# Designing a minibinder against an HxlR family transcriptional regulator

The target is a transcriptional regulator of the HxlR family: MPVQSSDDLEHIRSVLDELTGKWSLLVLNALCDGPARFNALKRINKGVSQKALTQCLRRLEASGLITRTVVSTSPVAVVYAVSDLGASLEPHLKGLLQWSLDHRQQVAEARETFMNGGAARQFADAENHPPGSDGRSGPSGS

The starting binder is: SRRERRRRARRELRDRMRRWRRRMARARRRLRELGLSPAGIAAVLEELERAFEQAASPLRSIVND

Predicted complex (target, then binder):
């Protein structure tokens, strides 16, 4: 399966760009569990703003991953549902979400080590673990 | 080969239609739980069916070729 051609990678990147919004995969995951109205999606995805959710839903709809249906006009009511194309992502999406839960601590520890090592690296660069406790590498050595 | 490609496409289309029917049944139940009228449910399911047929068109072309 020739996934590594430059054309393949560009197609892969294009699709992934549609999914990489902050809330896109979480909103898609919620809709895999069933059709929902806007406020239900906002409640499920705590912290999402109305503007961010609107933009996310529009992007997912434009990519064919969800449908948007007006089911009433007085008052206006809209239902979102995962399409067959969007649903085909579900096992991959659930796998990524499960990986994230399973490895959260490992990722957090790596980040903490990097951040602590970065601070130590800054001070070590400035300071001095001497090579220079041999720092009488002044002109007269030996 | 062309023959293998057609067989693979036929199996994939069959599997997708099976999964789609199950998903549509679940969606209908969830739409009832949301309190939608029969007309509202039909509208959602019609939109989902339209999207499915649009997405399935390339596989049908391979199968029918």
């Amino acid at each position: 399966m020739p996934v590594q051609s430059s054309d393949d990678l560009e197609h892969i990147r294009s699709v992934l760009d549609e999914l990489t919004g902050k809330w896109s995969l979480l909103v898609l995951n919620a809709l895999c569990d069933g059709p929902a109205r806007f406020n239900a999606l906002k409640r499920i995805n705590k912290g999402v703003s109305q503007k961010a959710l609107t933009q996310c839903l529009r992007r997912l709809e434009a990519s064919g991953l969800i449908t948007r249906t007006v089911v009433s006009t007085s008052p206006v009511a809209v239902v979102y549902a995962v399409s067959d194309l969007g649903a085909s992502l579900e096992p991959h999406l659930k796998g990524l979400l499960q990986w994230s839960l399973d490895h959260r601590q490992q990722v957090a520890e790596a980040r903490e080590t990097f951040m602590n090592g970065g601070a130590a690296r800054q001070f070590a660069d400035a300071e001095n673990h001497p090579p220079g406790s041999d720092g009488r590498s002044g002109p007269s050595g030996s | 080969s062309r023959r293998e490609r057609r067989r693979r496409a036929r199996r994939e289309l069959r599997d997708r239609m099976r999964r789609w029917r199950r998903r549509m049944a679940r969606a209908r139940r969830r739409l009832r739980e949301l309190g939608l009228s029969p007309a509202g449910i039909a509208a959602v399911l019609e939109e989902l069916e339209r999207a499915f047929e649009q997405a399935a068109s390339p596989l049908r072309s391979i199968v029918n070729d």

Every structure and outcome here is a computed prediction, with no laboratory measurement behind it.

1. Q: Would you expect L48F to help this binder engage the target? A: No, it is predicted to hinder engagement greatly. Leu48, on the binder's second helix, rests against target Thr67 and Ala81, whereas phenylalanine keeps only Ala81. Binder Arg23 gains a hydrogen bond to the target's Val82 backbone, but binder Trp20 loses contact with target Asp84. The ring may be too bulky here.

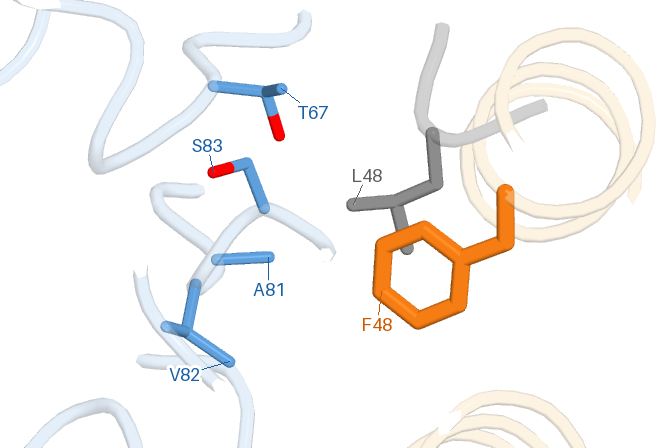
L48F near target Thr67 and Ala81, with the old side chain gray, the new one orange and target residues blue. Only one of the repeated predictions is pictured each time, with dashes for its possible hydrogen bonds; a bond that most other predictions lack is treated as absent in the text.

2. Q: Does the E47P design bind less or more avidly than the running best? A: Less avidly, by prediction. Glu47 on the second helix touches target Thr67, while proline finds no steady partner. Binder Trp20 also loses target Asp84, and binder Leu48 loses target Ala81. Proline lacks a backbone amide hydrogen and probably distorts the helix.

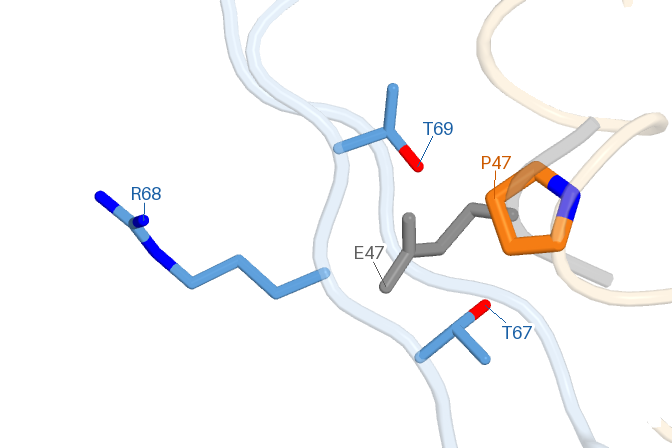
E47P beside target Thr67, Arg68 and Thr69.

3. Q: Is the design with R30K and L36Y worth pursuing for binding? A: No, it is predicted to bind worse. On the first helix, lysine retains Arg30's contact with target Pro35 but loses Gly34 and the hydrogen bond to the Asp33 backbone. In the binder's loop, Tyr36 keeps target Val71 and Val79 and adds Arg37. The lost bond may outweigh that gain, though neither mutation is tested alone.

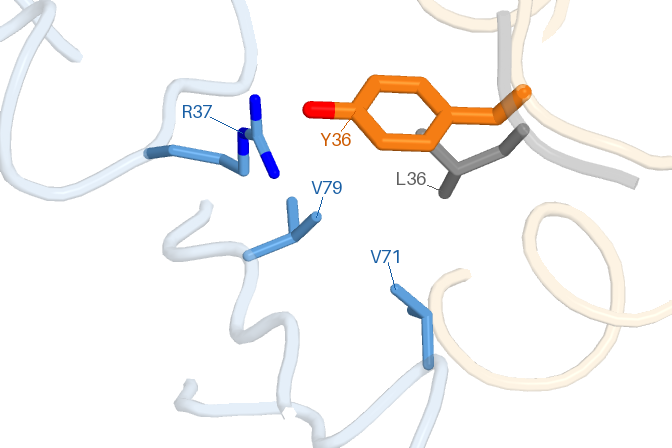
L36Y with target Arg37, Val71 and Val79.

4. Q: After V44L, does the binder attach better than before? A: No, it is expected to attach far less well. Val44 on the second helix lies against target Thr69 and Val79. With leucine, the binder cannot be placed reliably, suggesting that the longer side chain does not fit against these strands.

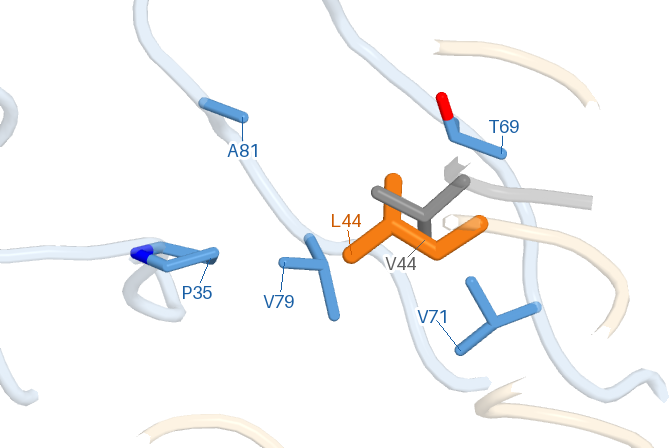
V44L among target Pro35, Thr69, Val71, Val79 and Ala81.

5. Q: Hypothetically, would A27N make this binder worse or better at binding? A: Better, by prediction, and this design becomes the running best. Position 27 on the first helix touches target Pro35 both before and after. A small polar amide may suit that loop, but the contacts do not explain the gain.

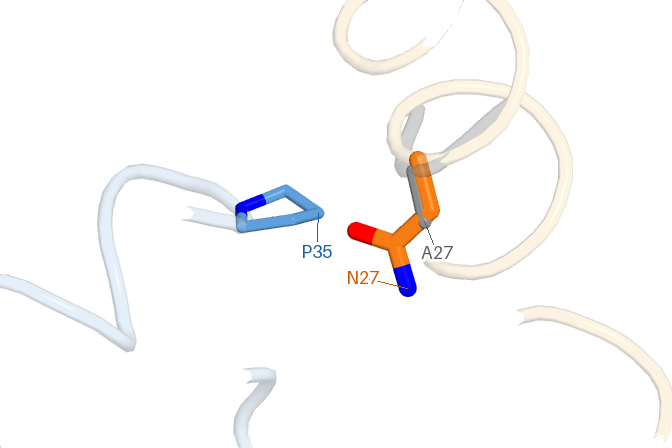
A27N next to target Pro35.

6. Q: Would you expect V44I to help engagement? A: No, it is predicted to hinder it. Isoleucine keeps valine's contacts with target Thr69 and Val79 and also reaches Val71, while binder Leu36 loses both target valines. The extra carbon may crowd this patch.

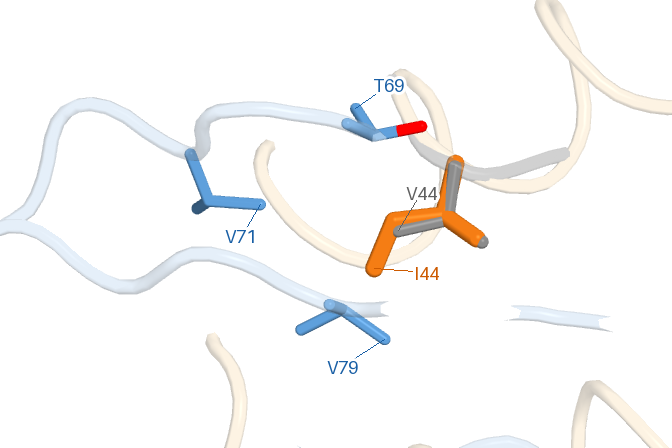
V44I facing target Thr69, Val71 and Val79.

7. Q: With L31R and E33R, does the design bind less or more avidly than the running best? A: Far less avidly, as modelled. On the first helix, Leu31 touches target Pro35, while Glu33 has no steady target partner. The mutant has no dependable bound arrangement. Replacing a hydrophobic contact with a charge is a likely cause, but the two effects cannot be separated.

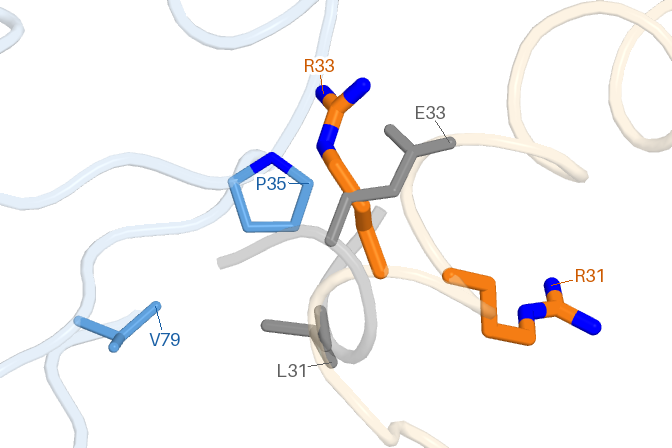
L31R and E33R laid onto the earlier design's pose, near target Pro35 and Val79.

8. Q: Is the E47A design worth pursuing? A: Not for binding, which is predicted to be about the same, so the running best keeps Glu47. Glutamate rests on target Thr67, whereas alanine only grazes Thr67 and Thr69. The side chain seems to contribute little, which supports blaming the backbone for proline's earlier cost.

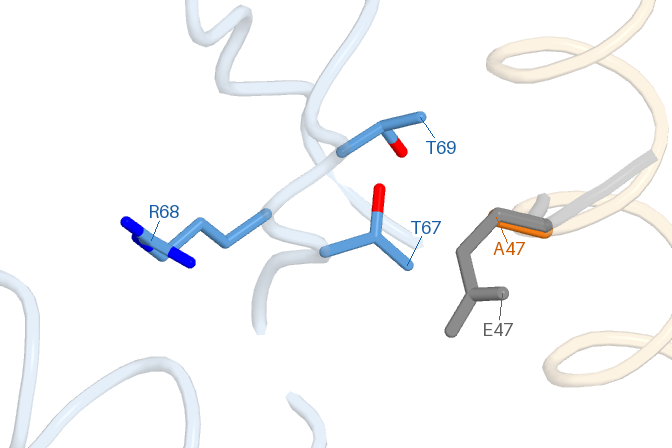
E47A beside target Thr67, Arg68 and Thr69.

9. Q: Could you say whether the binder attaches better after N27L? A: No, its predicted attachment is far weaker. Leucine touches target Pro35 as asparagine does, but binder Arg23 loses three links to the target: a hydrogen bond to the Cys32 backbone, contact with Val82 and a salt bridge with Glu90. A bulkier nonpolar group one helical turn away may disturb that arginine.

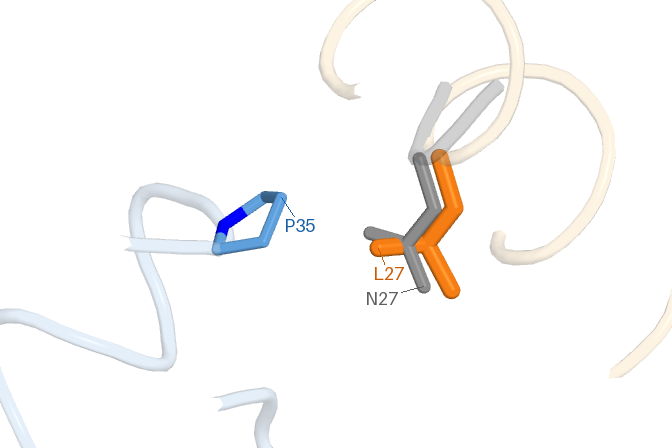
N27L next to target Pro35.

10. Q: Would L31F together with L36P make binding worse or better? A: Far worse, by prediction. Binder Leu31 covers target Pro35, and binder Leu36 covers target Val71 and Val79. With both replaced, no convincing complex emerges. The ring may crowd the site, the proline may reshape the binder's loop, or both.

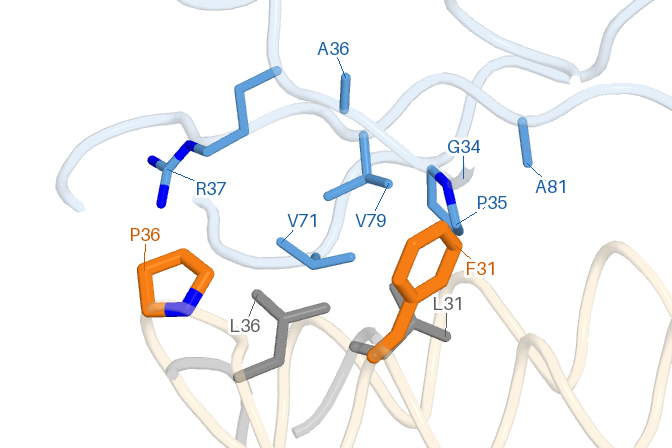
L31F and L36P laid onto the earlier design's pose, near target Pro35, Arg37, Val71 and Val79.

11. Q: Would you expect L48N to help the binder engage? A: No, it is predicted to hinder engagement severely. Leucine sits against target Thr67 and Ala81, while asparagine leaves the binder's placement uncertain. Burying an amide without hydrogen-bond partners is costly. Together with L48F, this suggests that the site needs both nonpolar character and leucine's shape.

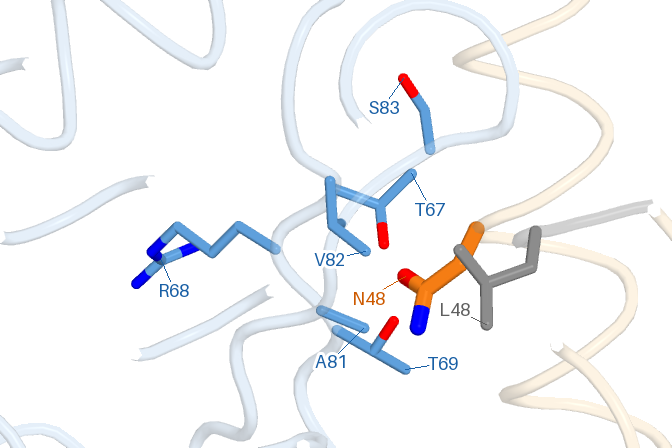
L48N laid onto the earlier design's pose, near target Thr67, Thr69 and Ala81.

12. Q: Does the G40E design bind less or more avidly than the running best? A: About equally avidly, as computed, and it is not carried forward. Gly40 on the second helix scarcely reaches target Val71. Glutamate makes fuller contact there, but binder Leu36 loses target Val71 and Val79, so gain and loss may cancel.

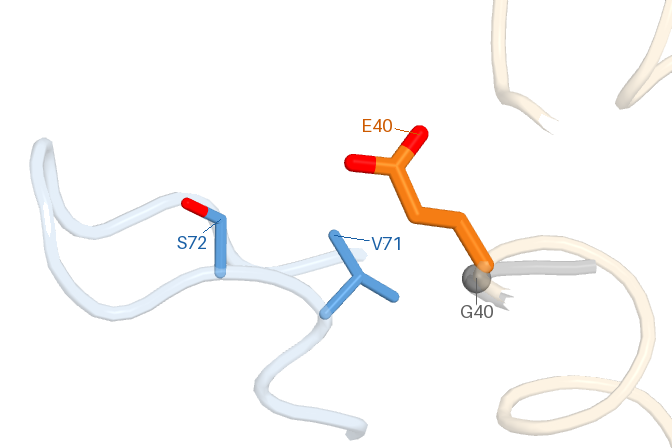
G40E beside target Val71 and Ser72.

13. Q: Is the design with V44S and F52Y worth pursuing for binding? A: No, it is expected to bind worse. Serine keeps Val44's contact with target Thr69 but loses Val79. Further along the second helix, either ring at position 52 lies against target Asp84. Lost hydrophobic packing at position 44 seems the likelier cause, although the pairing leaves this unproven.

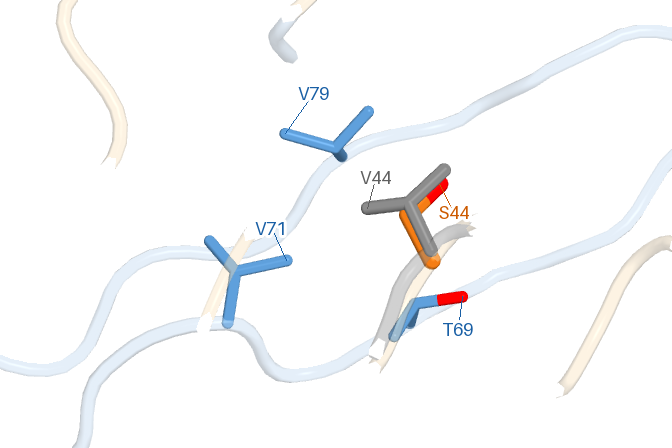
V44S facing target Thr69, Val71 and Val79.

14. Q: After R23W and R30E, does the binder attach better? A: No, it is predicted to attach far less well. On the first helix, Arg23 hydrogen-bonds to the target's Cys32 backbone, touches Val82 and Ala87, and forms a salt bridge with Glu90. Binder Arg30 bonds to the target's Asp33 backbone and touches Pro35. The mutant cannot be positioned with confidence, plausibly because removing two positive charges and adding a negative one suits this acidic surface poorly.

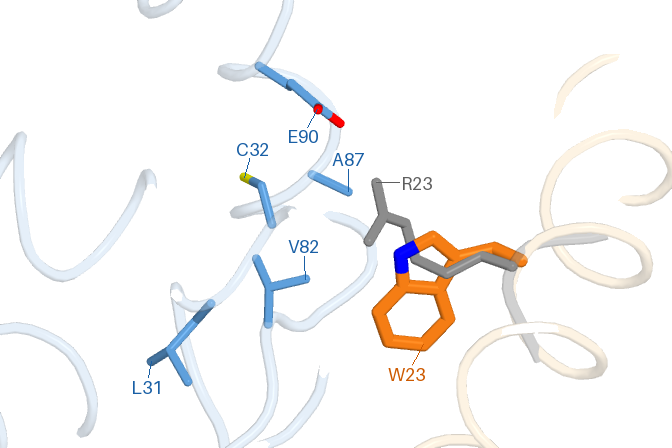
R23W laid onto the earlier design's pose, near target Cys32, Val82, Ala87 and Glu90.

15. Q: Hypothetically, would R23Y make binding worse or better? A: Far worse, as modelled. Tyrosine still touches target Val82 and Ala87 and hydrogen-bonds to the Val82 backbone, but lacks arginine's links to Cys32 and Glu90. Binder Arg26 takes over the Glu90 salt bridge, while binder Arg16 loses its bridge to target Asp84. A neutral ring apparently cannot replace a flexible, charged side chain here.

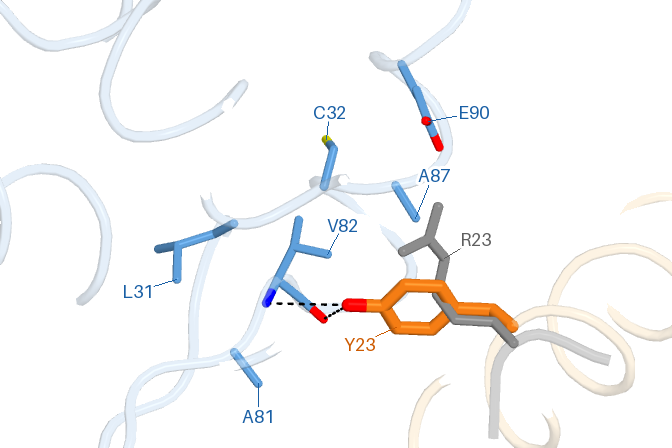
R23Y among target Cys32, Val82, Ala87 and Glu90.

16. Q: Would you expect W20H with A55Y to help engagement? A: Yes, the pair is predicted to help, and this design becomes the running best. On the first helix, Trp20 touches target Ser83 and Asp84, while histidine keeps only Asp84 but hydrogen-bonds to it. On the second helix, Ala55 has no steady partner, whereas tyrosine reaches target Asp84 and Leu85. The backbone of binder Leu34 also gains a hydrogen bond to target Arg37. In exchange, binder Arg16 loses its salt bridge to target Asp84, and binder Arg23 lets go of target Cys32 and Val82. A better fit around Asp84 may explain the gain, but neither mutation can be credited alone.

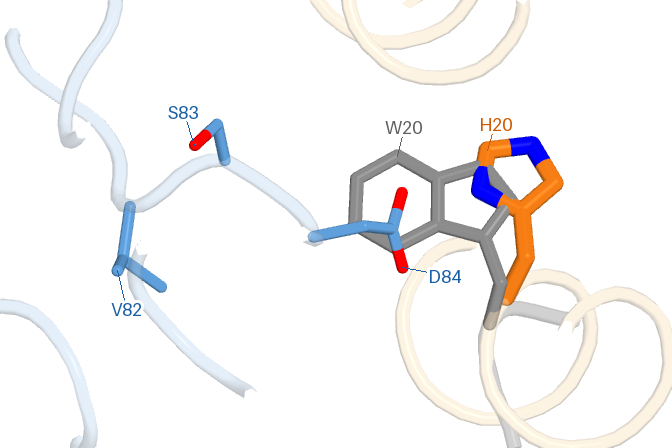
W20H beside target Val82, Ser83 and Asp84.

The best design overall carries W20H, A27N and A55Y. It has a confidently modelled interface and is predicted to bind far better than the start. Its sequence is: SRRERRRRARRELRDRMRRHRRRMARNRRRLRELGLSPAGIAAVLEELERAFEQYASPLRSIVND

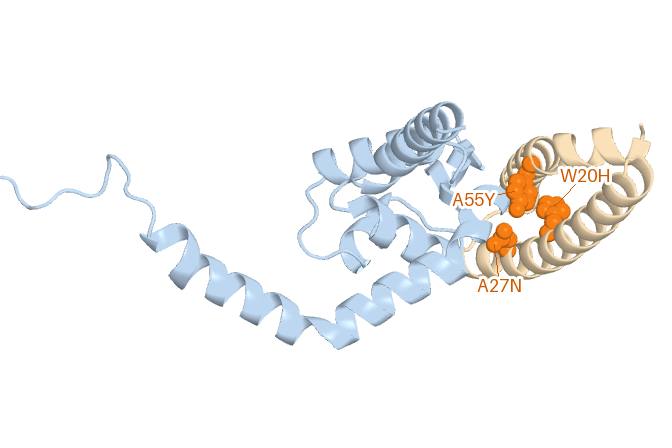
The final complex, with the target pale blue, the binder pale orange and the side chains changed by W20H, A27N and A55Y as orange spheres.

The predictions favor a binder that serves three patches. Around target Asp84, they favor binder His20 and Tyr55 together, alongside Phe52 and a positively charged Arg23, which forms a salt bridge with Asp84 in the final design. At the target loop around Pro35, they favor binder Asn27 over alanine or leucine, with nonpolar Leu31 and a backbone hydrogen bond from Arg30 to target Asp33. Across the target strands bearing Thr67, Thr69, Val71, Val79 and Ala81, they favor closely fitted aliphatic side chains: binder Leu36, Val44 and Leu48. The evidence for binder positions 20, 30, 31, 36, 52 and 55 comes only from paired mutations.

In the binder, glutamate at 40 and alanine at 47 appear tolerated. The predictions argue against aromatic rings at 23 or 48, asparagine at 48, enlarging Val44, and proline at 47 within the helix.